The target was a nucleotidyltransferase domain-containing protein from Bacteroidota.

Target sequence: MLTFNHSGLLVPDNKIASTIQELENEFVSKIASIKRREIFEAYVKYNEDFKKVCNLDKLHQWIDGSYVTKKINPGDIDLLTFVDNSIVSQLGSKLDDFVYPKSELLYGVDAYIIEVYPENHPNNFRYRGDVAYWLDRFTKTRRIRGNKLSKGFLEIKS

Starting antibody Fv, numbered sequentially along each chain: VH: EVQLVQSGAEVKKPGASVKVSCKASGYTFTDYLMHWVRQAPGQGLEWIGYIIVRDGGTTYRRKFQGRVTMTADTSTSTVYMELSSLRSEDTAVYYCARMRRGEFYFAYWGQGTLVTVSS VL: DVQVTQSPSSLSASVGDRVTITCRSSQSLSKKDADEDLSWYLHKPGKAPQLLIYEASIRASGVPDRFSGSGSGTDFTLTISSLQPEDFATYYCQQSDPRSWTFGQGTKVEIK

Modelled complex:
């Protein structure tokens, strides 16, 4: 069960474990918006295509932005997908459809990829740096009337 | 009040190493990254890299990879930057710098440490 | 890496002059759901750099109204509407990206 503050933002201001079913229930079924339904269906298609291109059974994602707030009509859905560095290296530009700007054009999804390096990998520090950066970004709103507000975001393994 | 206090000026010969310290106060040290930036005489500001204080992870600009090492000592709230195989073009003022949470600009700067590399 | 290039490298001006400095990024800095991550700093010898403008156009606390920033995408401008004696300094733009934090080469503003 998701909790929101007075401003319609998720709490606590950290990653919040969730599911695609909870995402649909809380942000599509409970909010009267044709736009939210359209975005959700595009997000499902995005995930299906992503899994197919990467030959993956599951995706690990962080979901952020106005879509995971009480805003009635967000413009898109914002996400990061965690992908093993070997897959990113192997596929290269085949992943361009799944990251901004093409992901927005093709799916209405504002997306980035975090390359995952295992703990014993010599480049693990790059993964830790990326995680720290995006955690800091996703626990704040963009600037509204001079201020950034603290908020949570969703972590989904689907 | 956030304060970043750096170690004093250093004079080194080519080929040596230098280790500059940056002692932080006025905030929870382990909650933030620490960046390093330098300025050589007559040159612009140059970003070197940062350290994730909590876990010791670092990111360095490619030109410094292999020559720079950043570490943190949480017991003294101090970050260190070590630059090895010094050259005359490494003569610069070195700054530690920190961002505000959720902001992507350097709001807080140390006073700077002059490192001079000369024969 | 994203590179930023300033123009001009230096200029001479008198107190009261309007000064314009440009910064061009090698890649667009426009990102959906993120503000423009471009900042402007003032730097004087022997002092730490001073933040003037962040997110392309927002004045930092305590910065006089004569400083303004504008631009988006690849092209950004710092304007000093009426140059004051304390404004003779070197100015830097800076972009923020997860893997690179790049300063422009600087623009030195000198007294004519």
């Amino acid at each position: 069960m998701l909790t929101f503050n007075h401003s319609g933002l998720l709490v606590p201001d950290n990653k919040i474990a969730s599911t695609i079913q909870e995402l649909e229930n809380e942000f599509v079924s409970k909010i009267a918006s044709i736009k939210r339904r359209e975005i959700f269906e595009a997000y499902v298609k995005y995930n299906e295509d992503f899994k197919k291109v990467c030959n993956l059974d599951k995706l690990h994602q962080w979901i952020d932005g106005s879509y995971v707030t009480k805003k009635i009509n967000p413009g898109d859905i914002d996400l990061l997908t965690f992908v093993d560095n070997s897959i990113v290296s192997q596929l290269g530009s085949k992943l361009d459809d799944f990251v901004y700007p093409k992901s927005e054009l093709l799916y209405g999804v504002d997306a980035y990829i975090i390359e995952v390096y295992p703990e014993n990998h010599p480049n693990n520090f790059r993964y830790r740096g990326d995680v720290a950066y995006w955690l800091d970004r996703f626990t704040k709103t963009r600037r509204i009337r001079g201020n950034k507000l603290s908020k949570g975001f969703l972590e989904i393994k689907s | 009040e956030v304060q970043l206090v750096q170690s004093g000026a250093e004079v080194k010969k080519p080929g040596a190493s230098v280790k500059v310290s940056c002692k932080a106060s006025g905030y929870t040290f382990t909650d933030y990254l620490m960046h390093w930036v330098r300025q050589a005489p007559g040159q612009g500001l140059e970003w070197i890299g940062y350290i994730i204080v909590r876990d010791g992870g670092t990111t360095y600009r490619r030109k410094f990879q292999g020559r720079v090492t950043m570490t943190a000592d949480t017991s003294t709230s101090t970050v260190y930057m070590e630059l090895s195989s010094l050259r005359s073009e490494d003569t610069a003022v070195y700054y530690c710098a920190r961002m505000r949470r959720g902001e992507f600009y350097f709001a807080y700067w140390g006073q700077g440490t002059l490192v001079t590399v000369s024969s | 890496d994203v590179q930023v290039t300033q123009s001009p490298s230096s200029l001479s001006a008198s107190v009261g002059d309007r000064v314009t400095i440009t910064c061009r990024s090698s890649q667009s800095l426009s990102k959906k759901d993120a503000d423009e991550d471009l900042s402007w700093y003032l730097h004087k010898p022997g002092k730490a750099p001073q933040l003037l403008i962040y997110e392309a156009s927002i004045r930092a606390s305590g910065v006089p109204d004569r400083f303004s920033g504008s631009g988006s995408g690849t092209d950004f401008t710092l304007t000093i509407s009426s140059l004051q004696p304390e404004d003779f300094a070197t100015y830097y733009c800076q972009q923020s990206d997860p893997r690179s934090w790049t300063f422009g080469q600087g623009t030195k503003v000198e007294i004519k």

All structures and binding outcomes described here were computed, not measured.

## Variant 1: light-chain D97S

Light-chain D97, in CDR-L3, had no stable contact with the target. With D97S, predicted binding moved upward, and the mutation was carried forward. S97 only grazed target Y133, while heavy-chain Y50 gained packing against target G129. Removing a negative charge near the interface may have reduced the cost of shedding water.

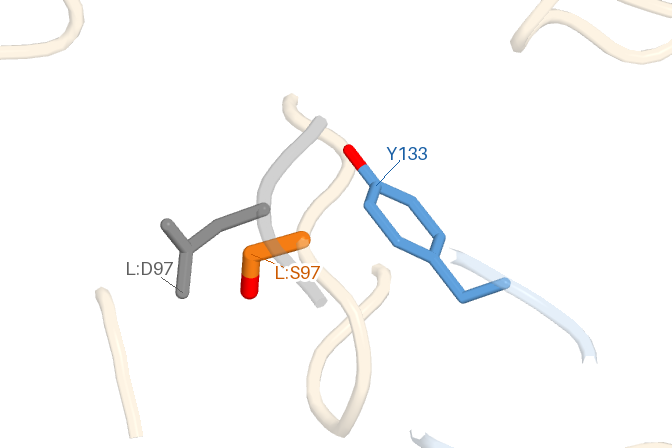
Light-chain D97S near target Y133, with the old side chain in gray, the new one in orange and the target in blue. Dashes in these pictures mark polar contacts in a single prediction; the text follows the consensus of the predictions, so the two can differ.

## Variant 2: heavy-chain F104M

Heavy-chain F104, in CDR-H3, rested against target Y133 and R137. F104M yielded a looser predicted binder and was not kept. Methionine retained only the Y133 contact, suggesting that a flat ring spanned the two target side chains better than a flexible chain.

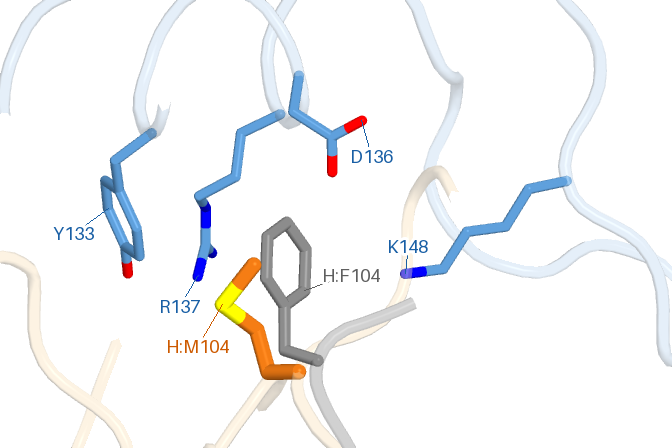
Heavy-chain F104M with target Y133, D136, R137 and K148.

## Variant 3: light-chain D37W

Light-chain D37, in CDR-L1, formed a salt bridge with target R137. For the D37W variant, modelled binding strength shrank, and the mutation was dropped. Tryptophan lay against R137, but this packing apparently did not repay the lost charge pair or the added bulk.

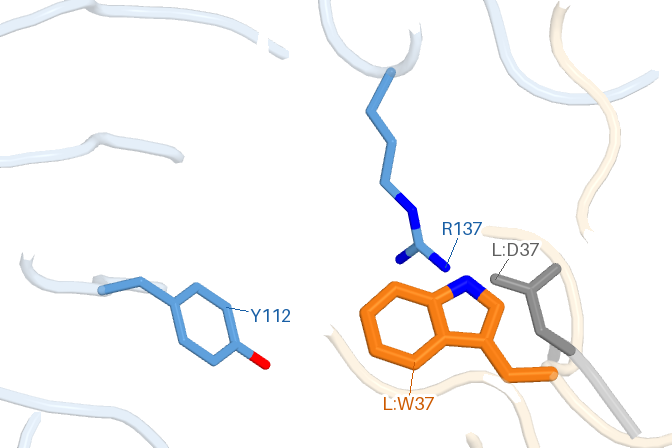
Light-chain D37W with target Y112 and R137, the old binder overlaid on the new pose.

## Variant 4: heavy-chain G57Q+T59N

In CDR-H2, heavy-chain G57 brushed target R128, and heavy-chain T59 brushed target F125 and G129. Following G57Q+T59N, predicted binding was reduced, and neither mutation was kept. Both new residues made the same marginal contacts, while heavy-chain Y50 lost its packing against target G129. That loss may have mattered, but could not be assigned to either mutation.

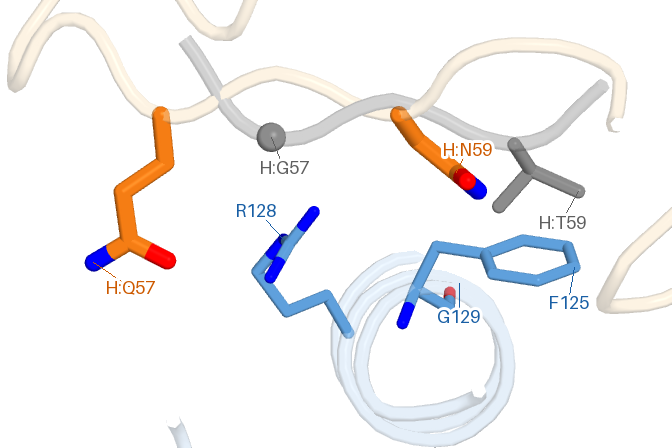
Heavy-chain G57Q+T59N with target F125, R128 and G129.

## Variant 5: heavy-chain G57Y + light-chain E55Y

Heavy-chain G57 lay at the edge of target R128, and light-chain E55, in CDR-L2, formed salt bridges with target R143 and K148. With tyrosine at both positions, predicted affinity decreased sharply relative to the best design so far, and the pair was discarded. No reliable pose emerged. Loss of the salt bridges was a plausible cause, although added bulk at heavy-chain position 57 could also have contributed.

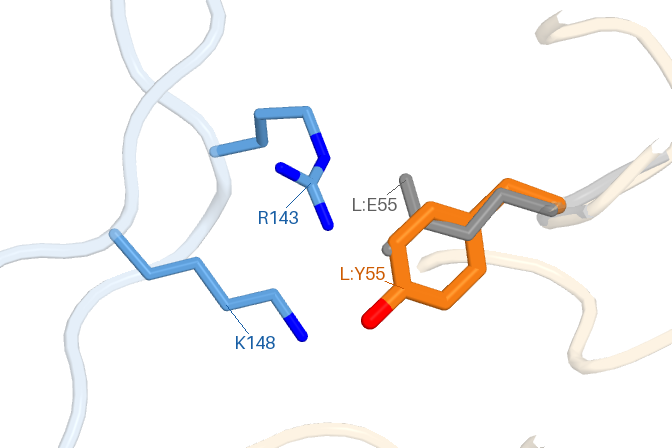
Light-chain E55Y with target R143 and K148, the variant overlaid on the earlier design's pose.

## Variant 6: heavy-chain T59S + light-chain Y54D

Heavy-chain T59 lightly contacted target F125 and G129, as light-chain framework residue Y54 did target R143. Per the model, the two mutations probably lowered affinity greatly, and they were not kept. The variant could not be placed on the target with confidence, so contacts offered no explanation.

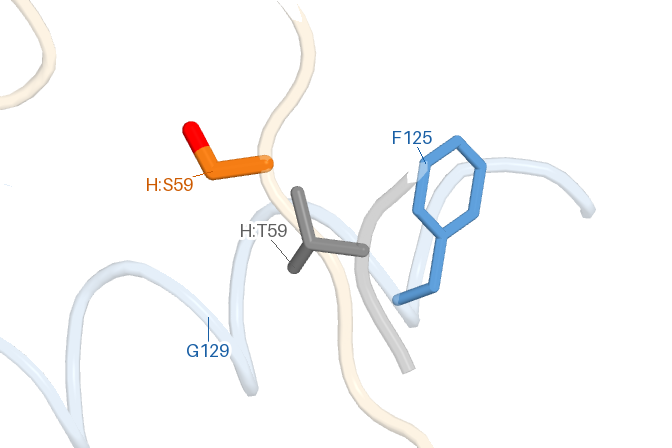
Heavy-chain T59S with target F125 and G129.

## Variant 7: light-chain D33Y+D37A

In CDR-L1, light-chain D33 made a backbone hydrogen bond with target R142, and light-chain D37 paired with target R137. With D33Y+D37A, predicted binding moved steeply upward, and both mutations were carried forward.

Y33 hydrogen-bonded to target D78, packed against target Y112, W134 and R137, and made a backbone hydrogen bond with R137, which A37 scarcely reached. Light-chain L29 gained contact with target W134, and light-chain S30 with target Y100 and D110. In the starting design, D33 had lain near the like charges of target D76, D78 and D110. A neutral ring able to donate a hydrogen bond probably suited this acidic and aromatic patch better, although the share owed to D37A was not isolated.

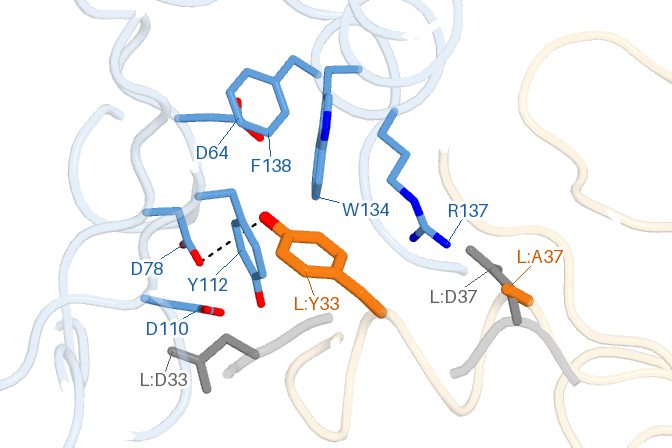
Light-chain D33Y+D37A with target D78, D110, Y112, W134 and R137, the old binder overlaid on the new pose.

## Variant 8: light-chain S96Y

Light-chain S96, in CDR-L3, made a backbone hydrogen bond with target Y133. S96Y yielded a much looser predicted binder and was dropped. Tyrosine replaced that bond with packing, and the heavy chain lost contacts with target R128 and a backbone hydrogen bond with target D136. The larger side chain may have shifted the Fv on the target helix.

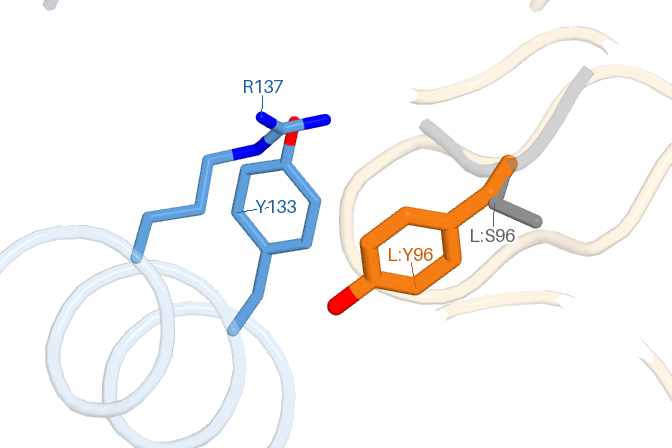
Light-chain S96Y with target Y133 and R137.

## Variant 9: heavy-chain G102E + light-chain Q27M

Heavy-chain G102, in CDR-H3, made backbone hydrogen bonds with target D136 and K148, while light-chain Q27, in CDR-L1, skimmed target Y100 and P101. For this variant, computed binding strength shrank markedly, and neither mutation was kept. E102 lay against target K140 without either hydrogen bond, and M27 had no persistent contact. Glycine probably allowed a close backbone approach, though neither mutation was tested alone.

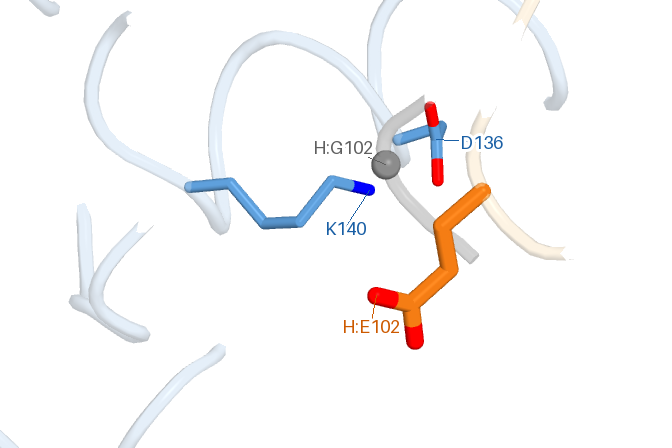
Heavy-chain G102E with target D136 and K140.

## Variant 10: heavy-chain V53P

Heavy-chain V53, in CDR-H2, did not consistently reach the target. Following V53P, predicted binding was essentially unaltered, and valine was retained. Proline made no stable contact either, and the loop apparently tolerated its rigidity.

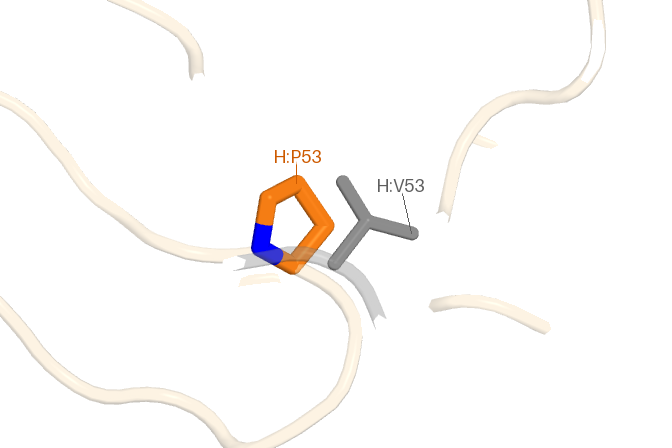
Heavy-chain V53P, with no target residue close enough to be drawn.

## Variant 11: light-chain Y54D+E55G

Light-chain Y54 grazed target R143, while light-chain E55 packed against it and formed salt bridges with both it and target K148. Following Y54D+E55G, predicted affinity decreased greatly relative to the best design so far, and the pair was discarded. D54 formed its own salt bridge with R143, but G55 had no lasting contact, and light-chain L29 and S30 lost interactions. The relocated charge apparently could not replace a glutamate reaching both basic residues. Y54D, also present in variant 6, may itself have been harmful.

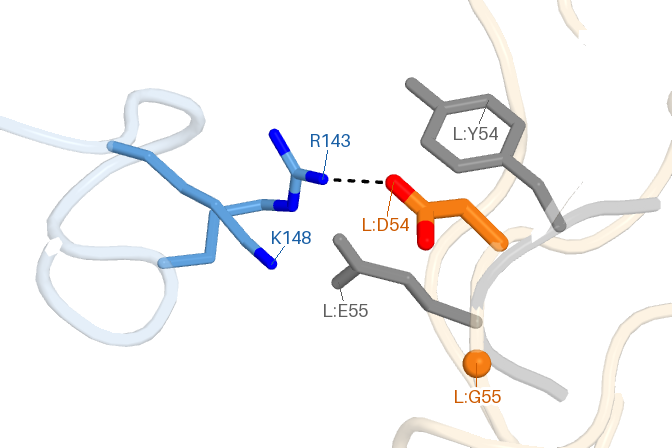
Light-chain Y54D+E55G with target R143 and K148.

## Variant 12: heavy-chain V53P + light-chain S97D

Heavy-chain V53 had no stable target contact, and light-chain S97 only brushed target Y133. Per the model, the pair probably lowered affinity substantially, and it was not kept. Contacts at both sites were unchanged, but light-chain L29 lost target W134 and light-chain S30 lost its hydrogen bonds to target Y112. Because V53P alone had been neutral, the restored aspartate was the likely cause, consistent with variant 1.

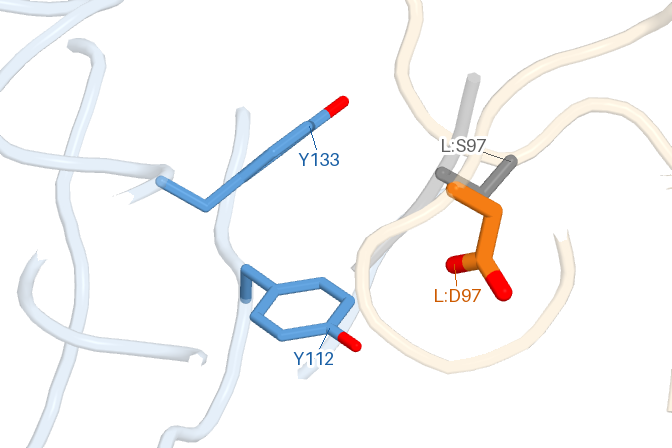
Light-chain S97D with target Y112 and Y133.

## Variant 13: heavy-chain M99A

Heavy-chain M99, in CDR-H3, made no persistent target contact. With M99A, predicted binding showed no clear shift, and methionine was retained. Alanine also stayed clear of the target. Elsewhere, contacts with target R128 and Y133 were lost and packing against target F125 appeared, changes that may have offset one another.

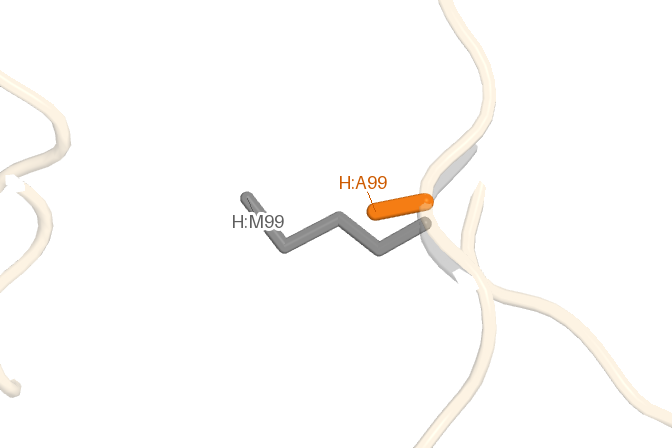
Heavy-chain M99A, with no target residue near enough to be shown.

## Variant 14: light-chain L29Y+K32H

In CDR-L1, light-chain L29 packed against target W134, and light-chain K32 formed salt bridges with target D78 and D110. L29Y+K32H yielded a binder predicted to be about equivalent to the best design so far, and was not adopted. Y29 kept the W134 contact and hydrogen-bonded to target Y133, while H32 engaged target R142 instead of the aspartates. These gains may have balanced the lost salt bridges and light-chain S30 contacts.

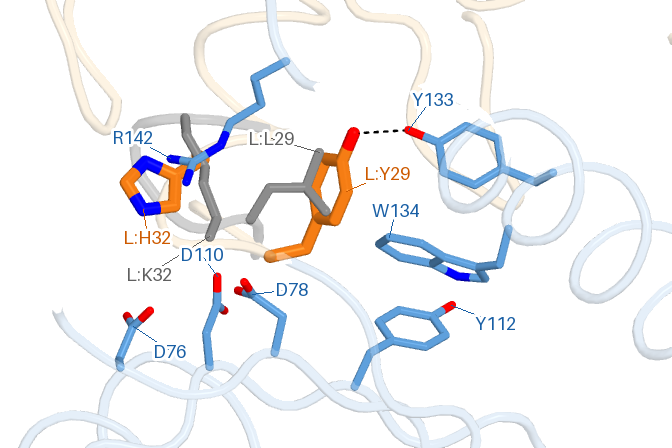
Light-chain L29Y+K32H with target D78, D110, Y133, W134 and R142.

## Variant 15: light-chain Y33E+W101Y

Light-chain Y33 engaged target D78, Y112, W134 and R137, and light-chain W101, in CDR-L3, rested on target Y133. Following Y33E+W101Y, predicted binding was greatly reduced, and both mutations were dropped. E33 merely grazed target R142, and Y101 scarcely reached Y133. The target's aspartates probably repelled the glutamate, though the smaller ring at light-chain position 101 may have added to the loss.

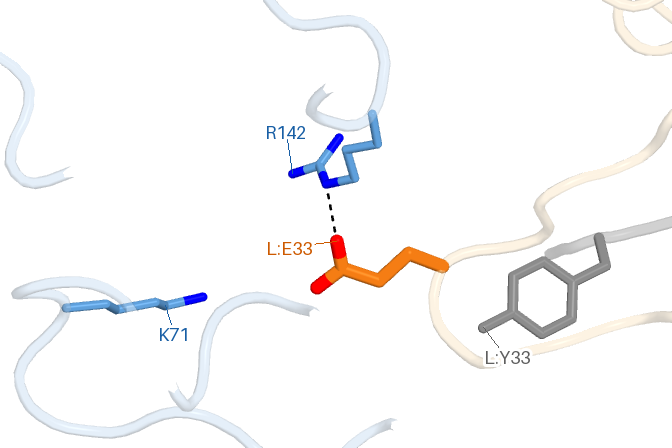
Light-chain Y33E with target K71 and R142, the old binder overlaid on the new pose.

## Variant 16: light-chain Y33F

Light-chain Y33F removed only the hydroxyl group, which had hydrogen-bonded to target D78. Predicted affinity decreased sharply relative to the best design so far, and tyrosine was retained. F33 packed against target W134, R137 and F138, but lost the D78 bond, the backbone bond with R137 and contact with target Y112. The hydroxyl probably anchored the ring and helped position CDR-L1.

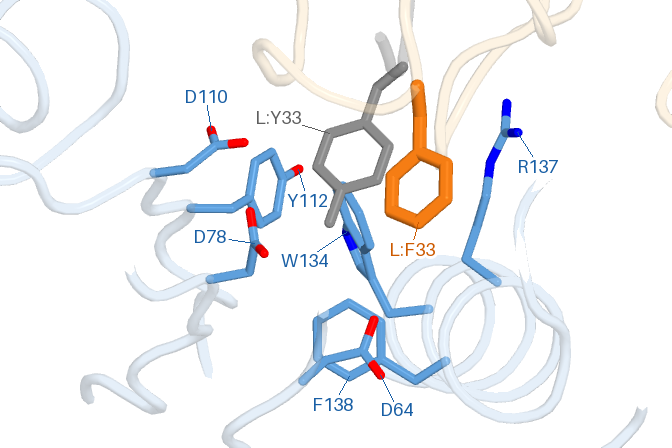
Light-chain Y33F with target D78, Y112, W134, R137 and F138.

## Final design and predicted preferences

The best design overall was variant 7, which carried light-chain D33Y+D37A+D97S. It was predicted to bind far better than the starting design, with a confidently modelled interface.

Final sequence: VH: EVQLVQSGAEVKKPGASVKVSCKASGYTFTDYLMHWVRQAPGQGLEWIGYIIVRDGGTTYRRKFQGRVTMTADTSTSTVYMELSSLRSEDTAVYYCARMRRGEFYFAYWGQGTLVTVSS VL: DVQVTQSPSSLSASVGDRVTITCRSSQSLSKKYADEALSWYLHKPGKAPQLLIYEASIRASGVPDRFSGSGSGTDFTLTISSLQPEDFATYYCQQSSPRSWTFGQGTKVEIK

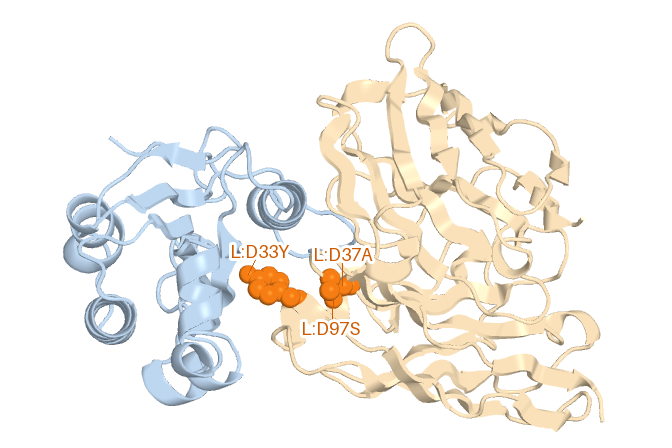
The final complex, with the target in pale blue, the binder in pale orange and side chains differing from the start as orange spheres.

The predictions favored tyrosine at light-chain position 33, with its ring against target Y112, W134 and R137 and its hydroxyl on target D78. Around target Y133, they favored aromatic heavy-chain F104 and small, uncharged light-chain S96 and S97. Paired mutations suggested, less directly, keeping light-chain E55 for the basic target residues R143 and K148, light-chain Y54 beside it, and heavy-chain G102 for backbone hydrogen bonding.

Heavy-chain positions 53 and 99 tolerated the changes tried, as did light-chain positions 29 and 32 together. The predictions disfavored acidic residues at light-chain positions 33 and 97, bulky rings at light-chain positions 37 and 96, and loss of either the heavy-chain F104 ring or the light-chain Y33 hydroxyl.